Client: The target is a bacterial (S)-ureidoglycine aminohydrolase cupin domain-containing protein: MNPNRKGHPLSLLKSVDTNPSFSPNESKALPERVIAGDPAFKTWAQDAAKDDLVHTGVWEATPGETRSIKGETFEFCHILSGVVEITPDAGDTVTYRAGDSFVMKPGFTGVWKTIETVRKIYVTVG

The starting antibody Fv is: VH: QVQLQESGAELMKPGASVKLSCKTSGYTTDETPFEWLKQRPGHGLEWVGEIFPKKGSIKYNEKFKGRATFTADTSSNMAYMQLSSLTTEDSAIYYCARFDLEHGRAFSYWGQGTSVTVSS VL: DIVMTQSPSSLSVSAGEKVTLSCKSSQSVLPDEDFRYMLAWYQQKPGQAPKLLIYGARYRYSGVPDRFTGSGSGTDFTLTISSVQAEDLAVYYCQNYDQDSYTFGAGTKLELK

Modelled complex:
Amino acid sequence: MNPNRKGHPLSLLKSVDTNPSFSPNESKALPERVIAGDPAFKTWAQDAAKDDLVHTGVWEATPGETRSIKGETFEFCHILSGVVEITPDAGDTVTYRAGDSFVMKPGFTGVWKTIETVRKIYVTVG
Amino acid sequence: QVQLQESGAELMKPGASVKLSCKTSGYTTDETPFEWLKQRPGHGLEWVGEIFPKKGSIKYNEKFKGRATFTADTSSNMAYMQLSSLTTEDSAIYYCARFDLEHGRAFSYWGQGTSVTVSS
Amino acid sequence: DIVMTQSPSSLSVSAGEKVTLSCKSSQSVLPDEDFRYMLAWYQQKPGQAPKLLIYGARYRYSGVPDRFTGSGSGTDFTLTISSVQAEDLAVYYCQNYDQDSYTFGAGTKLELK
């Protein structure tokens, strides 16, 4: 709650809650994207800006292996907990753990393999 | 370039069954479903259902459940729709379509359509 | 069931004019895993199959001219053609492409002159 609502723009500074208490949107990976396992997703969407072009929030996935296809989307990820392996179609596997950050640029194709339930902050553009 | 090629026009009697085909060329077909759609003049587009051979799943629009049957032959990149117990309301152009993995589930690829005419 | 309502049903304009087509959903259109609303626009010219114009409510499919712009969220979506060309004569359909079903609007017929 921002107690100084008068005289200041509301929602121009917004904290990202990395341990949110509100209910997430729960989903499963789309069938065409699943390579292995039965991963389940939780999404705590927290902000949208630039005419809905920029999205920020927290996401969680249980173990499983899915195709990652960014198309025209840029995505920044910061891993809060868990373990994920990212294998670009044209590259070697990289393992990311809590405290690690990475980007998946437009045109990225590869595999997202959740080894231990992973939670991340995400920012997507486009 | 990806192309969907559909079978030719069909002239049918009420009560009969028709089997339509759709072939994908220039595309790996095991990654997305084949989608089937119906378009009557002046009535827009209606989804009939889909077959996803790679995952072994079939989904029907409830309107067509029990009358439509989907099969596929992955070795030839073919999908089929059989529609039974035809009535004049089934006279339409039937499309096959497919999405790709880069454009959500929007239908990137469309066949040319198959005209089915049901008359007594 | 979800109903997609398009307006107007038909529209006659001169070349070079700006055109805005409306698509309204009876329920909120859901986002996908990349936060793209599962809404598409198709162009269908006489005697042809539909062609994809817009996916994710706002993203142009490959080869679609930049005069076509999709926008909207929730239940209200628009397709804008900034300067209508003669080749844009067609019926335009919006579509909700939720994973459980696919629902099309009834279409908007665009005529020139």

Where do they meet?

Consultant: Every structure and outcome here is a prediction, not an experimental result. Numbering runs sequentially along each chain; binder residues carry VH or VL, and the rest are the target's. VH gathers around the helix from Pro31 to Arg33. VL reaches across strand residues including Phe41, Thr43 and Tyr122, and to loop residues Asp52 and Lys70.

Client: Estimate whether VL proline 31 to leucine improves, impairs or maintains binding.

Consultant: It likely improves binding and becomes the running best. Proline has no stable contact, whereas leucine rests against Asn25 and Thr43 and forms backbone hydrogen bonds with Asn25 and Ser27. Replacing proline frees a backbone NH, which may allow this pairing.

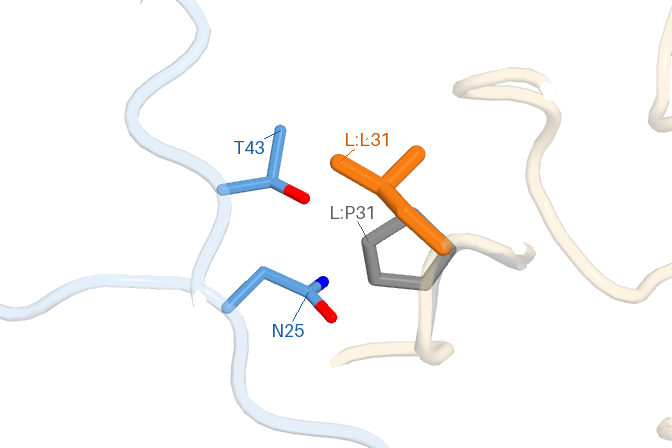
VL proline 31 to leucine beside Asn25 and Thr43, with the old side chain gray, the new orange and target residues blue. Only one of the repeated predictions is pictured each time, with dashes for its possible hydrogen bonds; the text goes by what most predictions agree on, which may be fewer bonds.

Client: Will VH serine 57 to leucine with VL leucine 30 to glutamine let the binder engage more strongly?

Consultant: No, about as strongly by prediction, so neither is kept. VH Leu57 gains packing against the target's Pro31, while VL Gln30 loses leucine's faint contact with Asn25 through Ser27. The effects could cancel, or both be small.

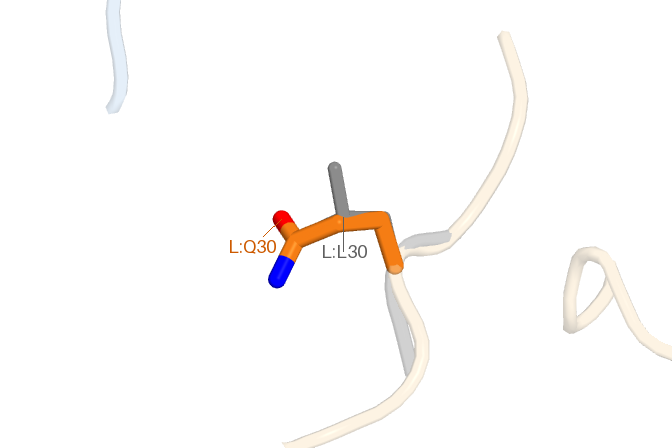
VL leucine 30 to glutamine, with no target residue close enough to show.

Client: Is the mutant with VL phenylalanine 35 to glycine and VL arginine 58 to tyrosine an improvement?

Consultant: No, it's a large predicted step backward. Glycine gives up the ring nestled against Thr43, Trp59, Tyr122 and Thr124. Tyrosine touches Asp52 and His55 but lacks arginine's salt bridge and hydrogen bonds there, and the binder shifts. Either swap could be responsible.

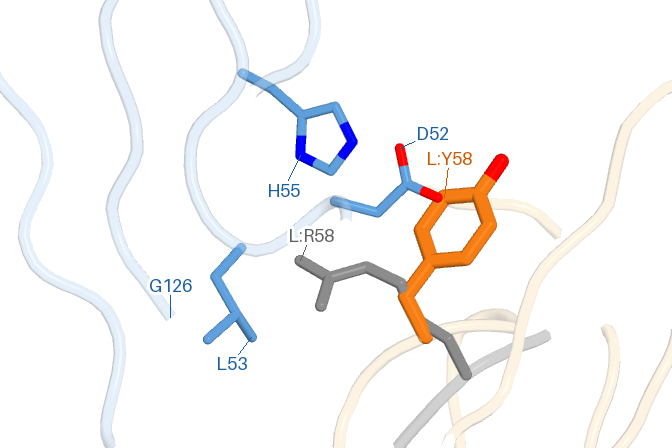
VL arginine 58 to tyrosine among Asp52, Leu53, His55 and Gly126.

Client: How should VL glutamate 33 to glutamine affect binding?

Consultant: It likely maintains binding, so the running best stands. The salt bridge to Arg33 goes, but glutamine keeps Phe41, lies against Ala29 and Arg33, and hydrogen-bonds to the target's Leu30 backbone, plausibly compensating.

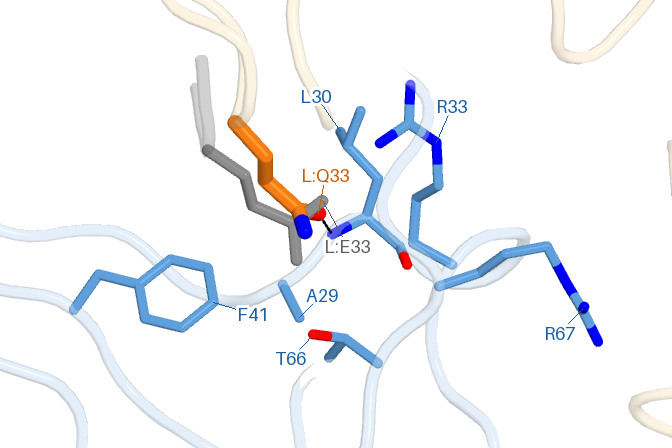
VL glutamate 33 to glutamine near the target's Ala29, Leu30, Arg33 and Phe41.

Client: Will VH lysine 55 to valine, VH leucine 101 to glutamate and VL phenylalanine 35 to isoleucine strengthen engagement?

Consultant: No, predicted binding is far weaker. Valine loses the hydrogen bond to Val34's backbone, and isoleucine keeps Trp59 and Tyr122 but misses Thr43 and Thr124. Glutamate forfeits packing against Glu32 and Ile69, and its charge may repel Glu32. The blame can't be apportioned.

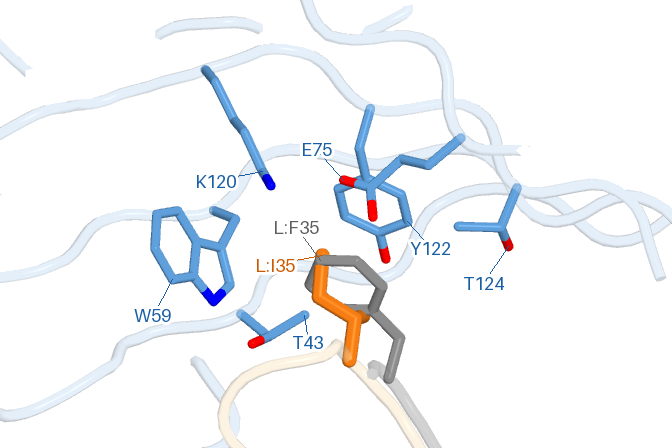
VL phenylalanine 35 to isoleucine among Thr43, Trp59, Tyr122 and Thr124.

Client: Is VL arginine 58 to isoleucine alone an improvement over the running best?

Consultant: No, it's a large step backward in the predictions. Arginine forms a salt bridge with Asp52 and hydrogen-bonds to its backbone and to His55; isoleucine merely grazes Leu53. This patch appears to want a long, positive hydrogen-bond donor.

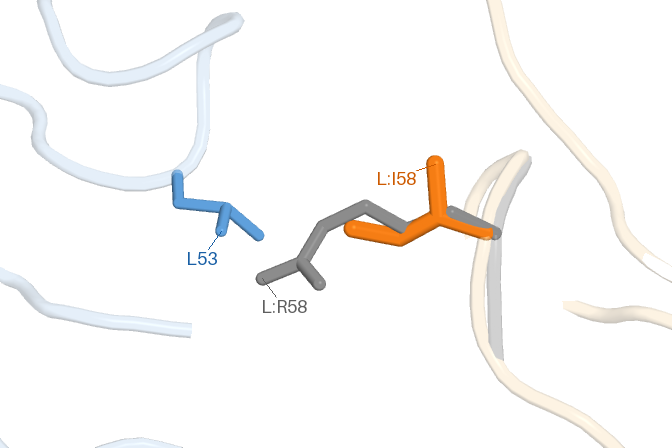
VL arginine 58 to isoleucine beside Leu53.

Client: What's your estimate for VL leucine 30 to asparagine?

Consultant: It likely impairs binding severely. Asparagine replaces leucine's glancing contacts with a hydrogen bond to Asn25. Elsewhere, VH Arg105 loses packing with Glu32 and VL Gln99 its bond to Lys28's backbone. Those losses also occur in the tolerated mutant containing VL Gln30, so the contacts don't explain the drop.

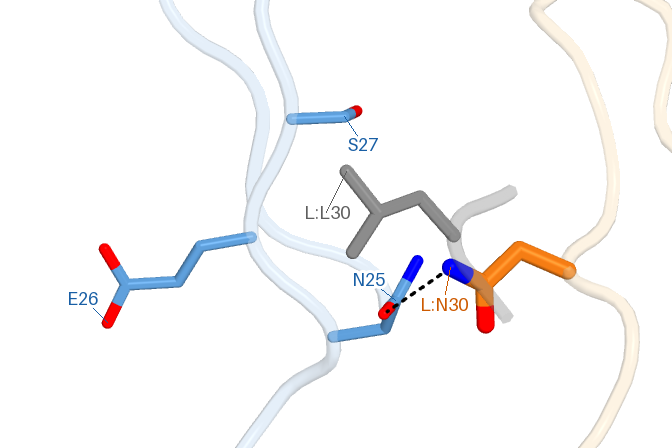
VL leucine 30 to asparagine near Asn25, Glu26 and Ser27.

Client: Will VH aspartate 100 to threonine, VL glutamate 33 to glutamine and VL phenylalanine 35 to histidine let it engage more strongly?

Consultant: Yes, more strongly as modelled, and all three enter the running best. Histidine gives up Thr43 and Thr124 but stays against Trp59 and Tyr122, adding hydrogen bonds to Glu75 and Lys120. A polar ring seems suited to these mixed aromatic and charged neighbors. Glutamine keeps Phe41 and trades the Arg33 salt bridge for hydrogen bonds to Thr66 and Arg67's backbone. VH position 100 has no lasting contact either way. Glutamine alone is neutral, and no single swap can claim the gain.

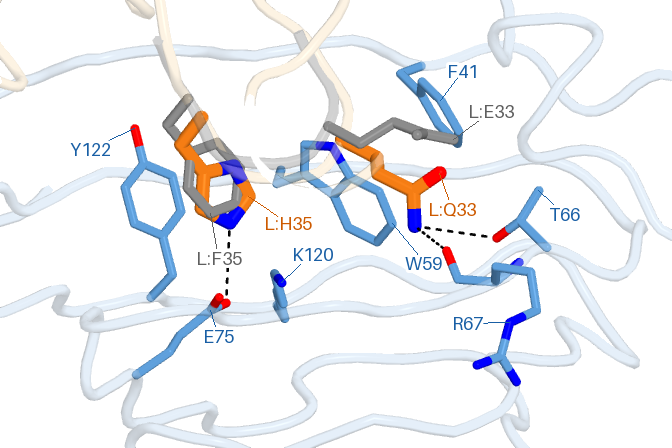
VL phenylalanine 35 to histidine and VL glutamate 33 to glutamine, with Phe41, Trp59, Thr66, Glu75, Lys120 and Tyr122.

Client: Is VL leucine 30 to valine an improvement on that?

Consultant: No, it's predicted to be on par, and leucine stays. Both sit against Ser27, so the smaller hydrophobic side chain apparently suffices, although VH Glu102 loses touch with Ile69.

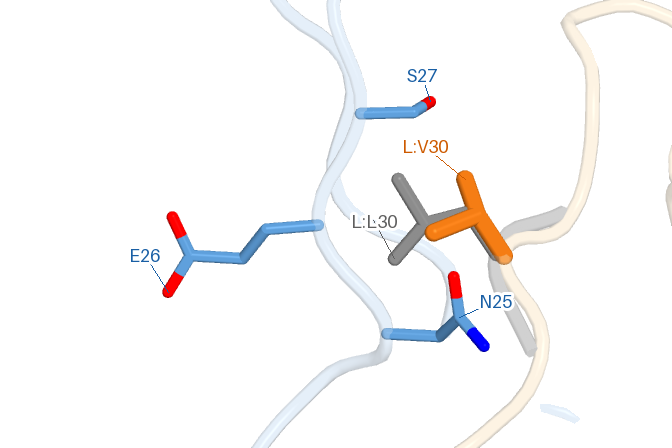
VL leucine 30 to valine near Asn25, Glu26 and Ser27.

Client: Estimate the effect of VH arginine 105 to proline with VL tyrosine 37 to glutamine.

Consultant: The pair likely impairs binding. Proline loses the Glu32 salt bridge and only brushes the target's Leu30, while glutamine drops a faint contact with Asn25. Backbone bonds from VL Val29 and VL Leu31 to Asn25 also disappear, so both chains may contribute.

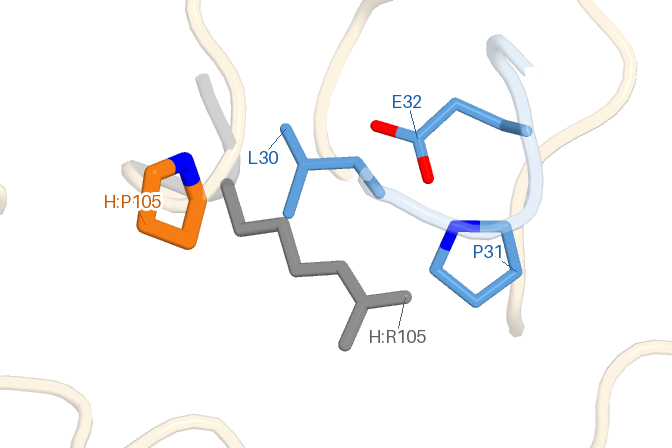
VH arginine 105 to proline by the target's Leu30, Pro31 and Glu32.

Client: Will VH arginine 105 to lysine make it bind more strongly?

Consultant: No, it's expected to bind about as strongly, so arginine remains. Lysine preserves the Glu32 salt bridge and contact with the target's Leu30, suggesting that either long, positive side chain serves.

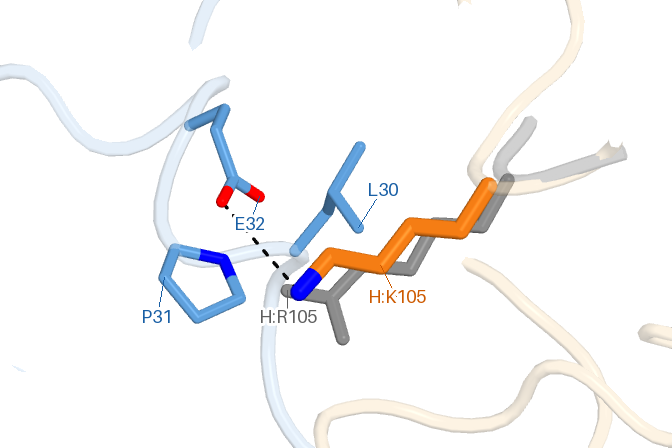
VH arginine 105 to lysine by the target's Leu30, Pro31 and Glu32.

Client: Is VL aspartate 34 to glutamate with VL arginine 36 to glutamine an improvement?

Consultant: No, it's computed to be on par and isn't kept. Glutamate retains salt bridges with Arg33 and Lys70 and gains packing and a hydrogen bond at Ile69, but approaches negative Glu75. Glutamine loses arginine's hydrogen bonds to Thr73 and Lys70's backbone. Gains and losses may balance.

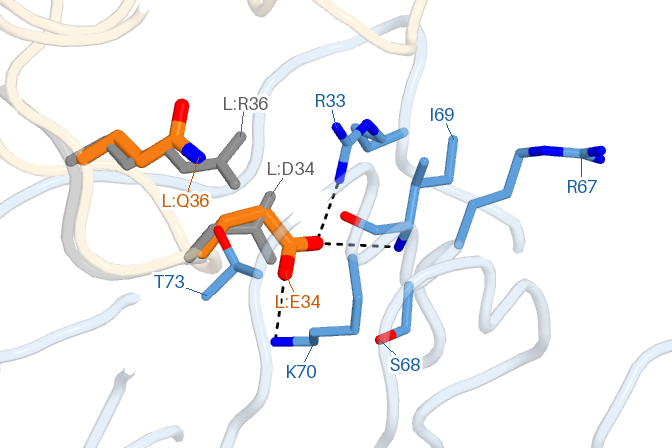
VL aspartate 34 to glutamate and VL arginine 36 to glutamine, with Arg33, Ile69, Lys70 and Thr73.

Client: What do you expect from VH serine 57 to isoleucine with VH histidine 103 to glycine?

Consultant: The pair likely improves binding, and both join the running best. Isoleucine reaches the target's Pro31, which serine doesn't hold; VH position 103 has no stable contact before or after. VH Lys55 gains a bond to that proline's backbone, while VL Tyr97 and VL Gln99 settle against the target's Leu30. Covering these nonpolar residues may help, but VH Leu57 also reaches the proline in a mutant that gains nothing, so that contact alone is an incomplete explanation.

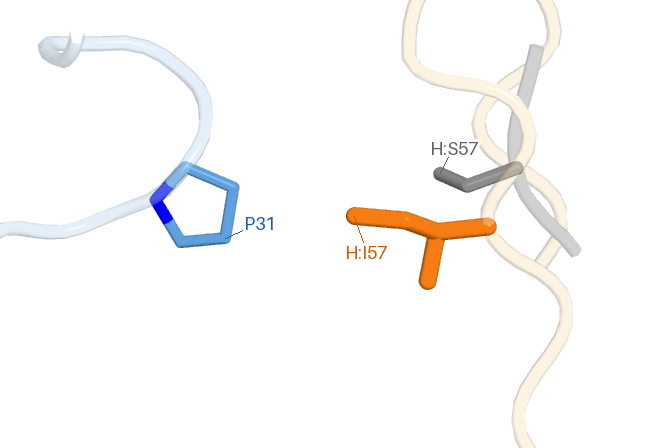
VH serine 57 to isoleucine beside the target's Pro31.

Client: Will VH lysine 55 to tryptophan with VL glutamine 99 to phenylalanine let it engage more strongly?

Consultant: No, far less strongly by prediction. Tryptophan loses lysine's hydrogen bonds to the target backbone at Pro31 and Val34. Phenylalanine touches Lys28 and Pro31 but cannot make glutamine's bond to Lys28's backbone. VH Phe52 and VH Ile57 also lose Pro31. Aromatic bulk seems a poor substitute for these polar contacts, though neither swap is isolated.

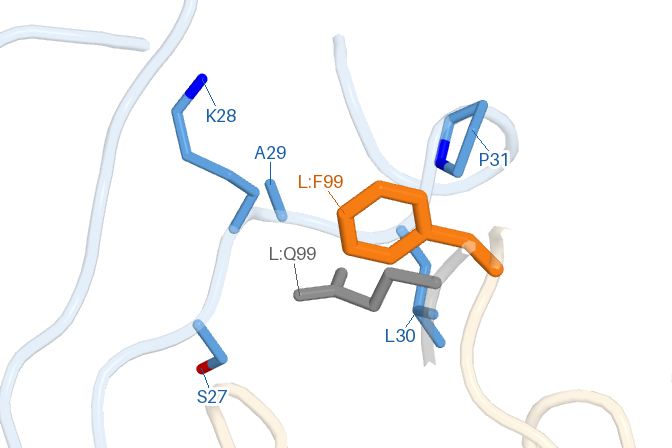
VL glutamine 99 to phenylalanine along the target's Ser27 through Pro31.

Client: Is VL valine 29 to leucine with VL histidine 35 to lysine an improvement?

Consultant: No, it's a large predicted step backward. Leucine loses the backbone bond to Asn25. Lysine lies against His55 and Tyr122, abandoning Trp59 and histidine's bonds to Glu75 and Lys120. The binder shifts and VH contacts suffer too, so the damage may extend beyond either position.

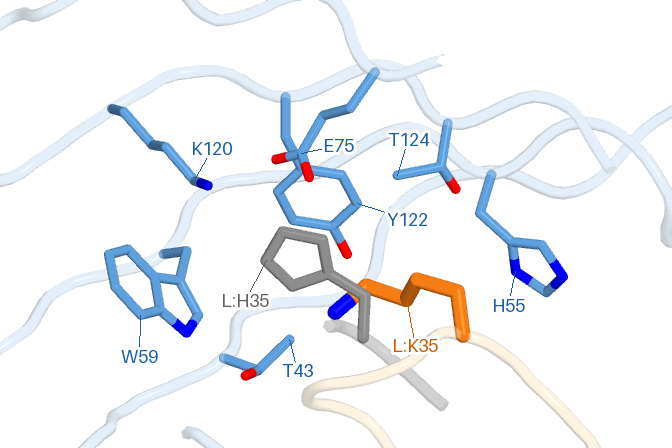
VL histidine 35 to lysine among His55, Trp59, Glu75, Lys120 and Tyr122.

Client: Which design is best overall?

Consultant: It carries VH Ile57, VH Thr100, VH Gly103, VL Leu31, VL Gln33 and VL His35. Its predicted binding is far better than the starting design's, with a confidently modelled interface: VH: QVQLQESGAELMKPGASVKLSCKTSGYTTDETPFEWLKQRPGHGLEWVGEIFPKKGIIKYNEKFKGRATFTADTSSNMAYMQLSSLTTEDSAIYYCARFTLEGGRAFSYWGQGTSVTVSS VL: DIVMTQSPSSLSVSAGEKVTLSCKSSQSVLLDQDHRYMLAWYQQKPGQAPKLLIYGARYRYSGVPDRFTGSGSGTDFTLTISSVQAEDLAVYYCQNYDQDSYTFGAGTKLELK

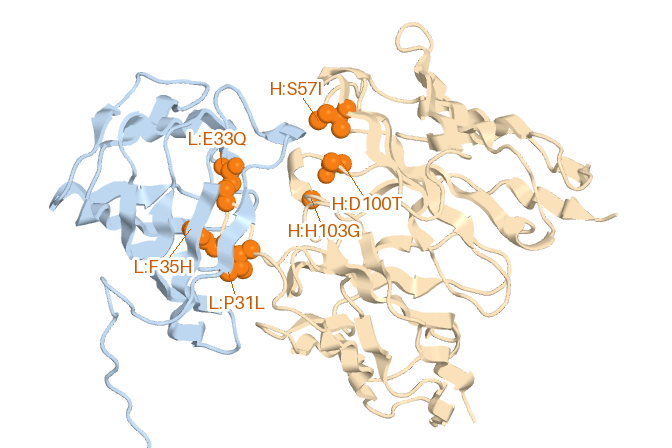
The final complex, with the target pale blue, the binder pale orange and changed side chains as orange spheres.

Client: What does this target want from a binder?

Consultant: In VL, the predictions favor leucine at 31, its backbone paired with Asn25 and Ser27, and arginine at 58, facing Asp52 and His55. Single swaps support both. Combined swaps suggest a hydrogen-bonding ring at VL 35, between Trp59, Tyr122, Glu75 and Lys120.

Around the target's helix, they favor a positive side chain at VH 105 for Glu32, and perhaps isoleucine at VH 57. They also favor keeping VH Lys55 and VL Gln99 as hydrogen-bond partners for the target backbone.

They disfavor asparagine at VL 30 and isoleucine at VL 58, along with combinations that remove the VL 35 ring, put proline at VH 105, or replace those hydrogen-bond partners with bulky aromatics.